# Editing a minibinder against Thermotoga maritima ribonuclease HII

The starting design was a helical minibinder of 66 residues that lay across helices and a strand of Thermotoga maritima ribonuclease HII. All structures and outcomes here were predicted computationally, and none was checked by experiment.

Target sequence: MGIDELYKKEFGIVAGVDEAGRGCLAGPVVAAAVVLEKEIEGINDSKQLSPAKRERLLDEIMEKAAVGIGIASPEEIDLYNIFNATKLAMNRALENLSVKPSFVLVDGKGIELSVPGTCLVKGDQKSKLIGAASIVAKVFRDRLMSEFHRMYPQFSFHKHKGYATKEHLNEIRKNGVLPIHRLSFEPVLELLTDDLLREFFEKGLISENRFERILNLLGARKSVVFRKERTNHNLPLF

Starting binder: MSKKIFKELAESDLDDPIPEDLAELLINNKAIIVGISSKEFNAIVKAFLKKDKKKLKKLFKKLAKK

Predicted complex (target, then binder):
Amino acid sequence: MGIDELYKKEFGIVAGVDEAGRGCLAGPVVAAAVVLEKEIEGINDSKQLSPAKRERLLDEIMEKAAVGIGIASPEEIDLYNIFNATKLAMNRALENLSVKPSFVLVDGKGIELSVPGTCLVKGDQKSKLIGAASIVAKVFRDRLMSEFHRMYPQFSFHKHKGYATKEHLNEIRKNGVLPIHRLSFEPVLELLTDDLLREFFEKGLISENRFERILNLLGARKSVVFRKERTNHNLPLF
Amino acid sequence: MSKKIFKELAESDLDDPIPEDLAELLINNKAIIVGISSKEFNAIVKAFLKKDKKKLKKLFKKLAKK
Repeated sequence: MGIDELYKKEFGIVAGVDEAGRGCLAGPVVAAAVVLEKEIEGINDSKQLSPAKRERLLDEIMEKAAVGIGIASPEEIDLYNIFNATKLAMNRALENLSVKPSFVLVDGKGIELSVPGTCLVKGDQKSKLIGAASIVAKVFRDRLMSEFHRMYPQFSFHKHKGYATKEHLNEIRKNGVLPIHRLSFEPVLELLTDDLLREFFEKGLISENRFERILNLLGARKSVVFRKERTNHNLPLF
Repeated sequence: MSKKIFKELAESDLDDPIPEDLAELLINNKAIIVGISSKEFNAIVKAFLKKDKKKLKKLFKKLAKK
């Protein structure tokens, strides 16, 4: 009896929950919630699956399981931080699930959701429910990032998926920061200017709340740089 | 409000680039704001994951008539 069956026996309807894109510099964090009663062979760590095998497993999951998707935007990540935005995406995945679970198995640690549950570290390796959720979240997010490449052809989002690769960082330096970048993340904030942020706000590309928060972060960053420069100039040359 | 968004999506070219309203629906999880059910949202997500543009347009036309 696998770990999923133990929880199903105790709690009834059990969902697996996982996210994709938590560590990226751009795009949303995506979560999936999966309720699955039928067997699907070959659900493993999604990071080890070939693209072709992942697509076949996705088709089986979408046919055999109840699936909910939840998204937290770059704005929500900037406003609430990545941990809380990930929780929000996961709760939205549960809200969008057509079957109401009694209990959730969540990949990770320290996450409490709107449904009672437990976290499993490396849960995608231990639970087929979490493994299925991992596949759904990754495929959905990868496809969204490919659409962002079509919108912004100067960025290879279809390849690096928004992660902090050398290629992505070089693209930001060459082409500028985008509204879909996570503006509060340090590598992005380093490359963002007051003028570009104001342009985003004036064009309605970012909300007032997001604008004010990022403007405050830019101001705090300038204060740190200014203090370091004053300390260097205050060496006893006088 | 939902009728207008789905009328525009049904008439749009879904190939390149993604319509802003579809991006907001998928990325910003606007399903609650536009008043569609979890089942309707899941159908849109499923069609999007399968790259089924014909199904997406059919879904948008149906939602526009509600």

Binder helix 2 set L26 and I27 against target L144, with I27 also reaching P28 and F148. Helix 4 laid V45, F48 and L49 around target F140, while binder N42 hydrogen-bonded to the backbone of target N96. Just beyond, binder K51 sat close to another positive charge, target R143. This design was the current lead until a mutant displaced it.

## I18A + I27F + I33S + S38Y

I18A + I27F + I33S + S38Y left predicted binding about the same and was not kept. Binder F27 traded target P28 for E147, Y38 only grazed the surface, and S33 made no lasting contact. Binder A18 gained a backbone hydrogen bond to target E147, and binder D16 a salt bridge to target R150, without net benefit.

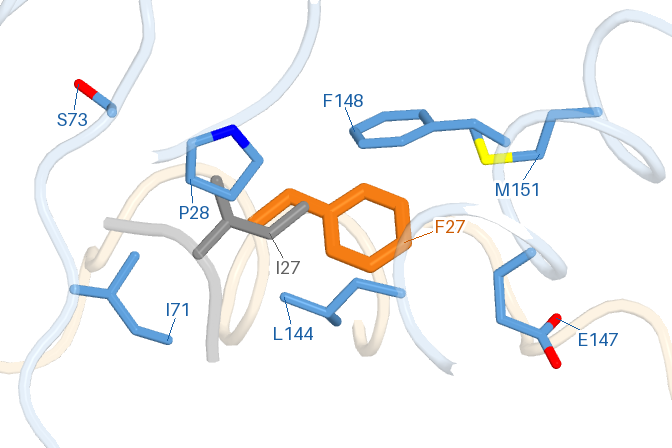
I27F, with the old side chain gray, the new one orange, and target residues including P28, L144, E147 and F148 blue. Here and below, any dashes link polar atoms that lie close in one sampled model; the description keeps to bonds found in a majority of the models.

## D16W + S38D + L49N

This mutant was predicted to diminish binding and was dropped. Binder L49 had rested on target M62, V139 and F140, a greasy patch that probably suits asparagine poorly. The mutant could not be placed reliably, so its contacts offered no test of that idea.

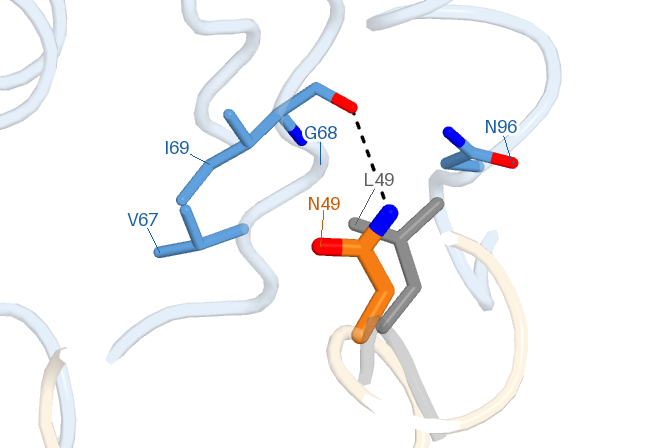
L49N, with the old binder overlaid on the new pose, near target V67, G68, I69 and N96.

## N29Y + V45F + L49F

Predicted binding fell with N29Y + V45F + L49F, leaving the current lead in place. The pose was uncertain, but binder V45 and L49 had both touched target F140, and two added rings may have crowded that spot.

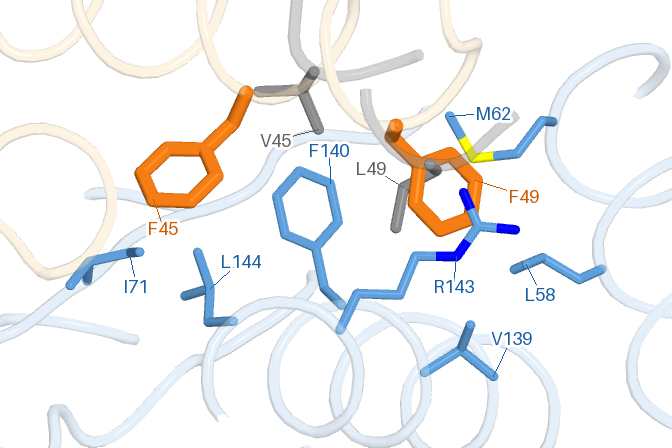
L49F and V45F among target residues including M62, V139, F140 and L144.

## N29Y + L49I + K50D

N29Y + L49I + K50D made no appreciable difference to modelled binding and was set aside. Binder Y29 hydrogen-bonded to target E76 and R92, and binder I49 stayed on target F140, suggesting that a leucine-sized aliphatic group fitted. Binder D50, however, approached target D59, and repulsion may have offset any gain.

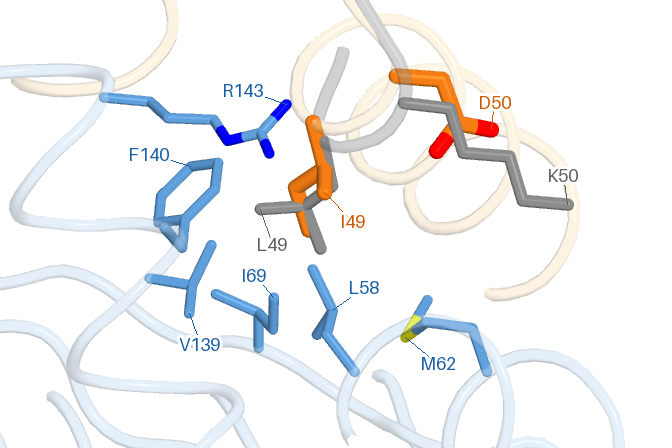
L49I and K50D beside target L58, M62, F140 and R143.

## N42W + V45Y + K51D

Together these edits were predicted to diminish binding, and none was retained. Binder D51 might in principle have paired with target R143, but no dependable pose emerged. Possible costs were the loss of binder N42's hydrogen-bonding amide and the extra bulk where binder V45 had met target I69 and F140.

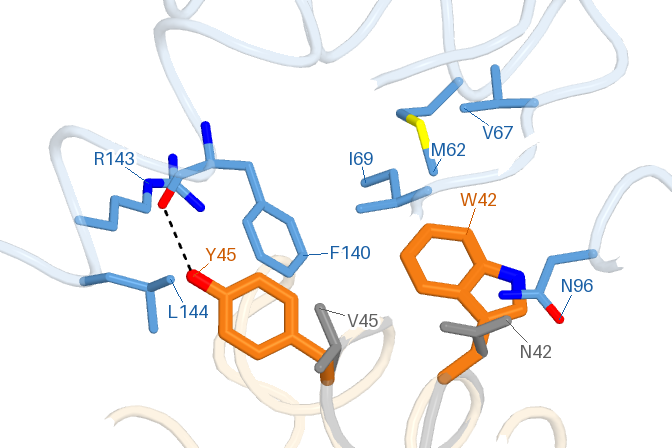
N42W and V45Y, with the old binder overlaid on the new pose, near target I69, N96 and F140.

## I27A + S38K + K51E

Computed binding weakened with I27A + S38K + K51E, so the current lead stayed. The edits shortened the binder side chain facing target P28, L144 and F148 and reversed the charge beside target R143. With the placement unresolved, the contacts could not say which mattered.

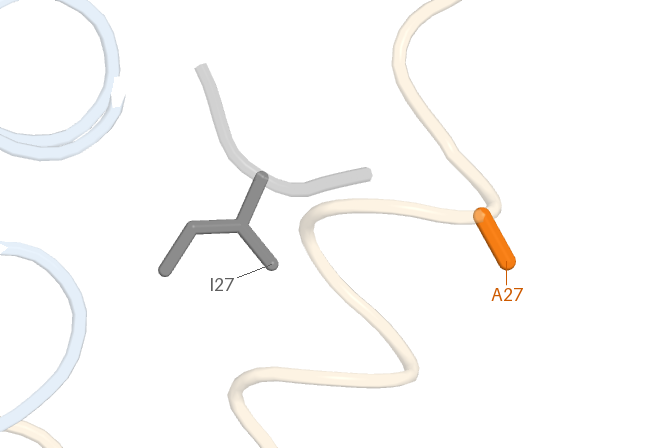
I27A, with the old binder overlaid on the new pose and no target residue near enough to draw.

## L26M + N29W + L49Y

L26M + N29W + L49Y was predicted to diminish binding and was discarded. Tyrosine may have been too large for binder L49's place among target M62, V139 and F140, although the doubtful pose and the accompanying edits left that open.

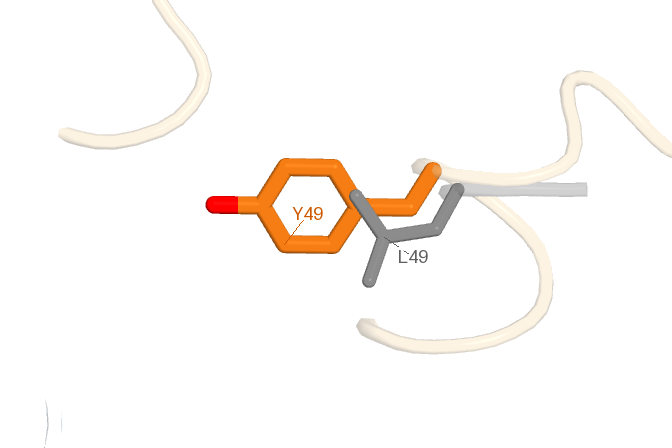
L49Y, with the old binder superposed on the new pose and no target residue within drawing range.

## D15W + L26F + N42Y + F48M

Predicted binding held roughly level with this mutant, which was not adopted. The binder shifted, with F26 spreading over target I71, F140 and L144, and binder Y42 lying along the strand and hydrogen-bonding to the backbone of target I71. Binder M48 gave up the old ring's contacts with target F140 and L144, perhaps cancelling those gains. Binder W15 found no steady partner.

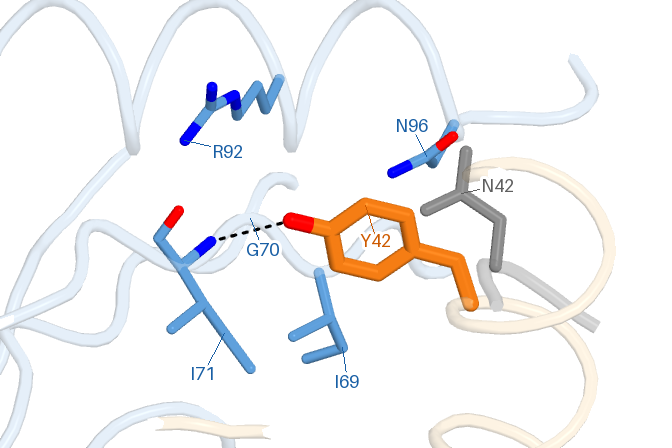
N42Y, with the old binder overlaid on the new pose, beside target I69, G70, I71 and N96.

## I27F + N42I + L49W

The prediction for I27F + N42I + L49W was diminished binding, and the starting design remained the current lead. No trustworthy pose was available. Binder position 42 lost its polar group, and the result again fitted the idea that position 49 had little room for a ring.

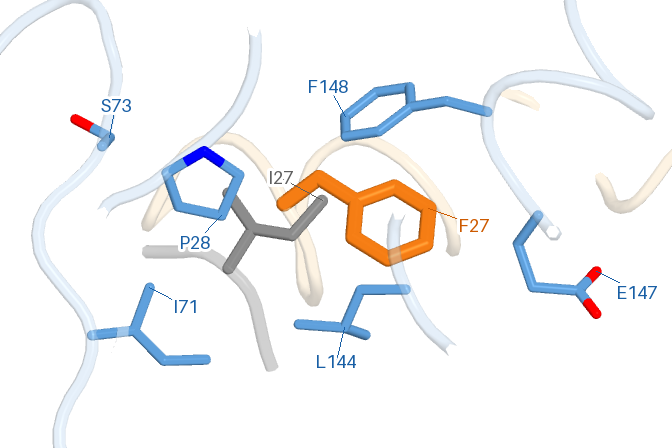
I27F near target P28, L144, E147 and F148.

## I27A + V45A + K50M

I27A + V45A + K50M was predicted to boost binding greatly and became the current lead. Binder K50 had only brushed target R143, whereas M50 lay against target L58, D59 and M62, extending the hydrophobic contact. Binder A27 still met target P28 and F148, and binder A45 still met target I69 and F140. Binder D16 also formed a salt bridge with target R150.

The small alanines may have let the helices seat more comfortably while the flexible methionine covered new surface. No edit was isolated, though, and I27A had already appeared in a mutant that fared worse.

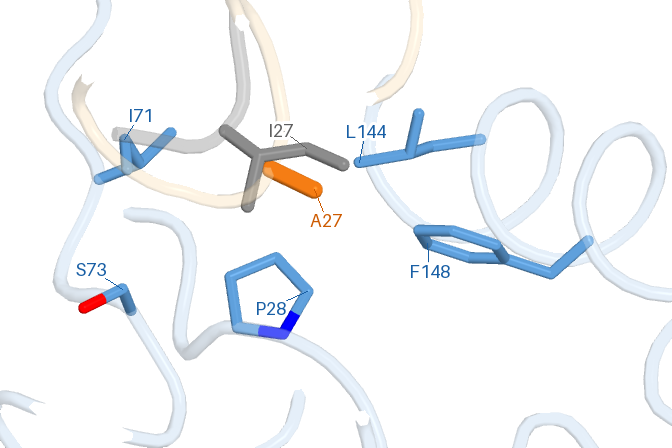
I27A facing target P28, L144 and F148.

## E20M + E24D + K51Q

A slight boost in binding was predicted for E20M + E24D + K51Q, and all three edits were carried forward. Binder Q51 stayed against target R143 without lysine's positive charge, plausibly relieving repulsion. Binder M20 touched target M151 as the glutamate had, now with a better hydrophobic match, while binder D24 had no persistent contact.

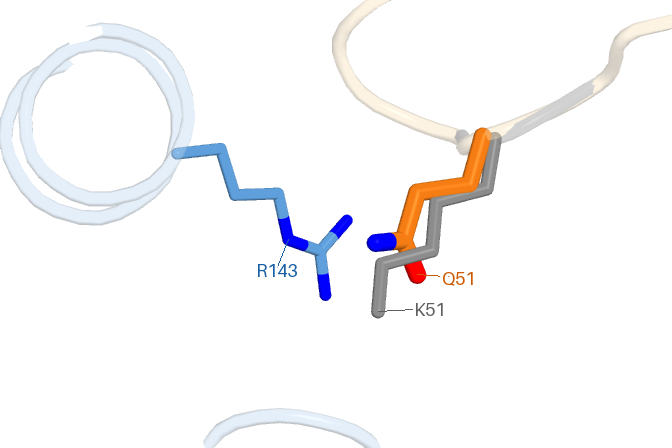
K51Q next to target R143.

## D16Q + I18H + N28R

This combination was predicted to diminish binding and was rejected. Binder Q16 lost the salt bridge to target R150, and binder H18 lost the backbone hydrogen bond and packing with target E147. Binder R28 merely skimmed target S73 and its surroundings. Binder M20 also left target M151, suggesting that helix 2 had loosened more generally.

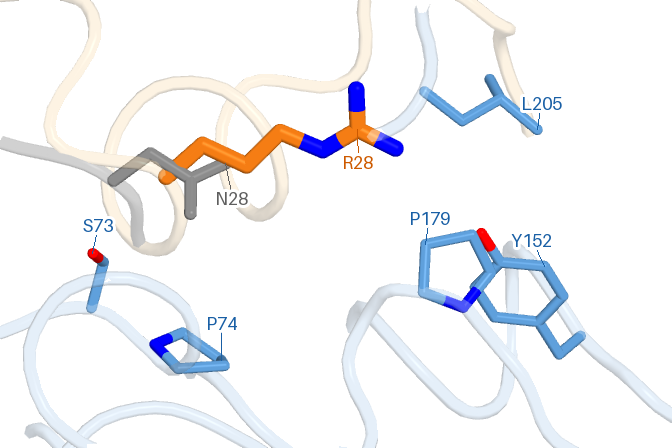
N28R near target S73, P74, Y152, P179 and L205.

## L14D + P17Q + P19M + S38K

These four edits were predicted to boost binding, and the mutant took over as the current lead. Where serine had scarcely reached the target, binder K38 made a salt bridge with target E95. Binder D14 and Q17 had no steady contacts and M19 very little, but removing the prolines may have let helix 2 resettle: binder A23 replaced I18 against target E147, and binder M20 reached target R150. The salt bridge could not take sole credit, particularly as S38K had also featured in an earlier loss.

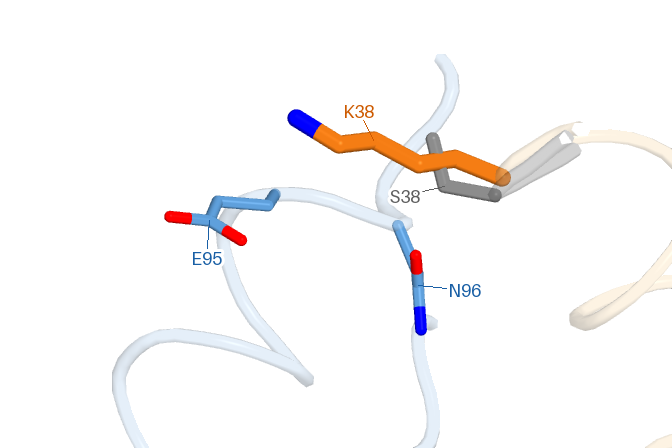
S38K beside target E95 and N96.

## D15E + I18M + S37T

Modelled binding was essentially unchanged by D15E + I18M + S37T, and the current lead stood. None of these binder positions held a steady target contact before or after, which probably explains the indifference.

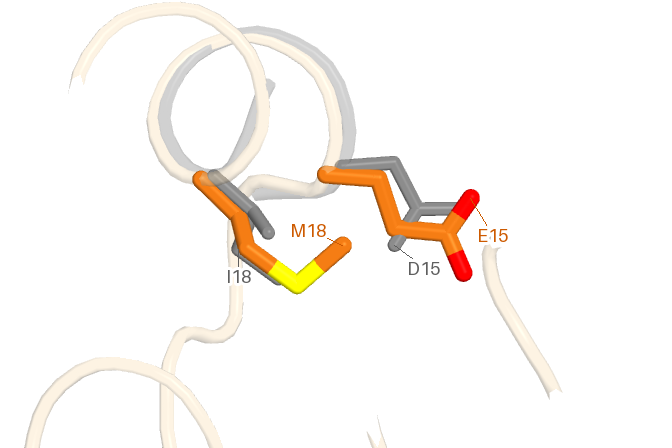
D15E and I18M, with no target residue close enough to show.

## I33G + K46Q + K62E + K65E

This mutant was predicted neither to boost nor to diminish binding appreciably, and was not kept. Binder Q46 remained on target M62 and added a hydrogen bond to the backbone of target V67, while the other edited positions stayed off the interface. The salt bridge from binder D16 to target R150 disappeared, so it was perhaps dispensable or compensated for.

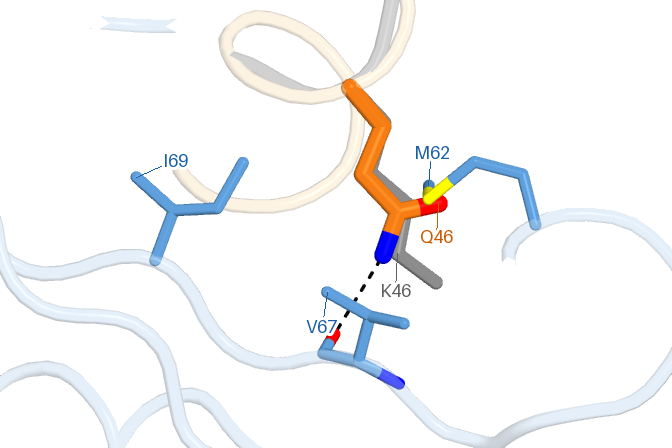
K46Q beside target M62, V67 and I69.

## The final design and what the target wants

The best design combined I27A + V45A + K50M, E20M + E24D + K51Q and L14D + P17Q + P19M + S38K. It was predicted to bind far better than the start, with a confidently modelled interface.

Final binder: MSKKIFKELAESDDDDQIMMDLADLLANNKAIIVGISKKEFNAIAKAFLMQDKKKLKKLFKKLAKK

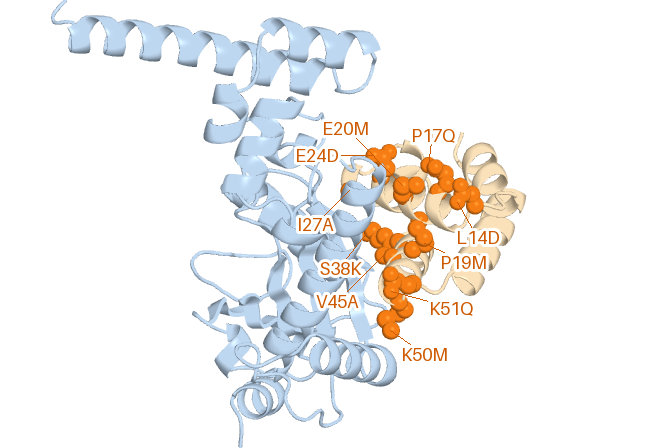
The final complex, with the target pale blue, the binder pale orange, and side chains that differ from the start as orange spheres.

The predictions favored a closely fitted hydrophobic face on binder helix 4: alanine at 45 against target I69 and F140, phenylalanine at 48 over target F140 and L144, a leucine-sized aliphatic at 49, and methionine at 50 against target L58 and M62. On binder helix 2, they favored alanine at 27 against target P28 and F148, a hydrophobic residue at 26 by target I71, and methionine at 20 by target M151.

Around that core, the preferred binder residues were polar and complementary: K38 for target E95, D16 for target R150, neutral Q51 beside target R143, and N29 and N42 for hydrogen bonds to the target backbone.

The predictions disfavored mutants with aromatic rings at binder position 45 or 49, asparagine at 49, or an acid at 51, while edits away from the interface alone made little difference. Because every mutant carried several edits, each of these preferences is an inference from combinations.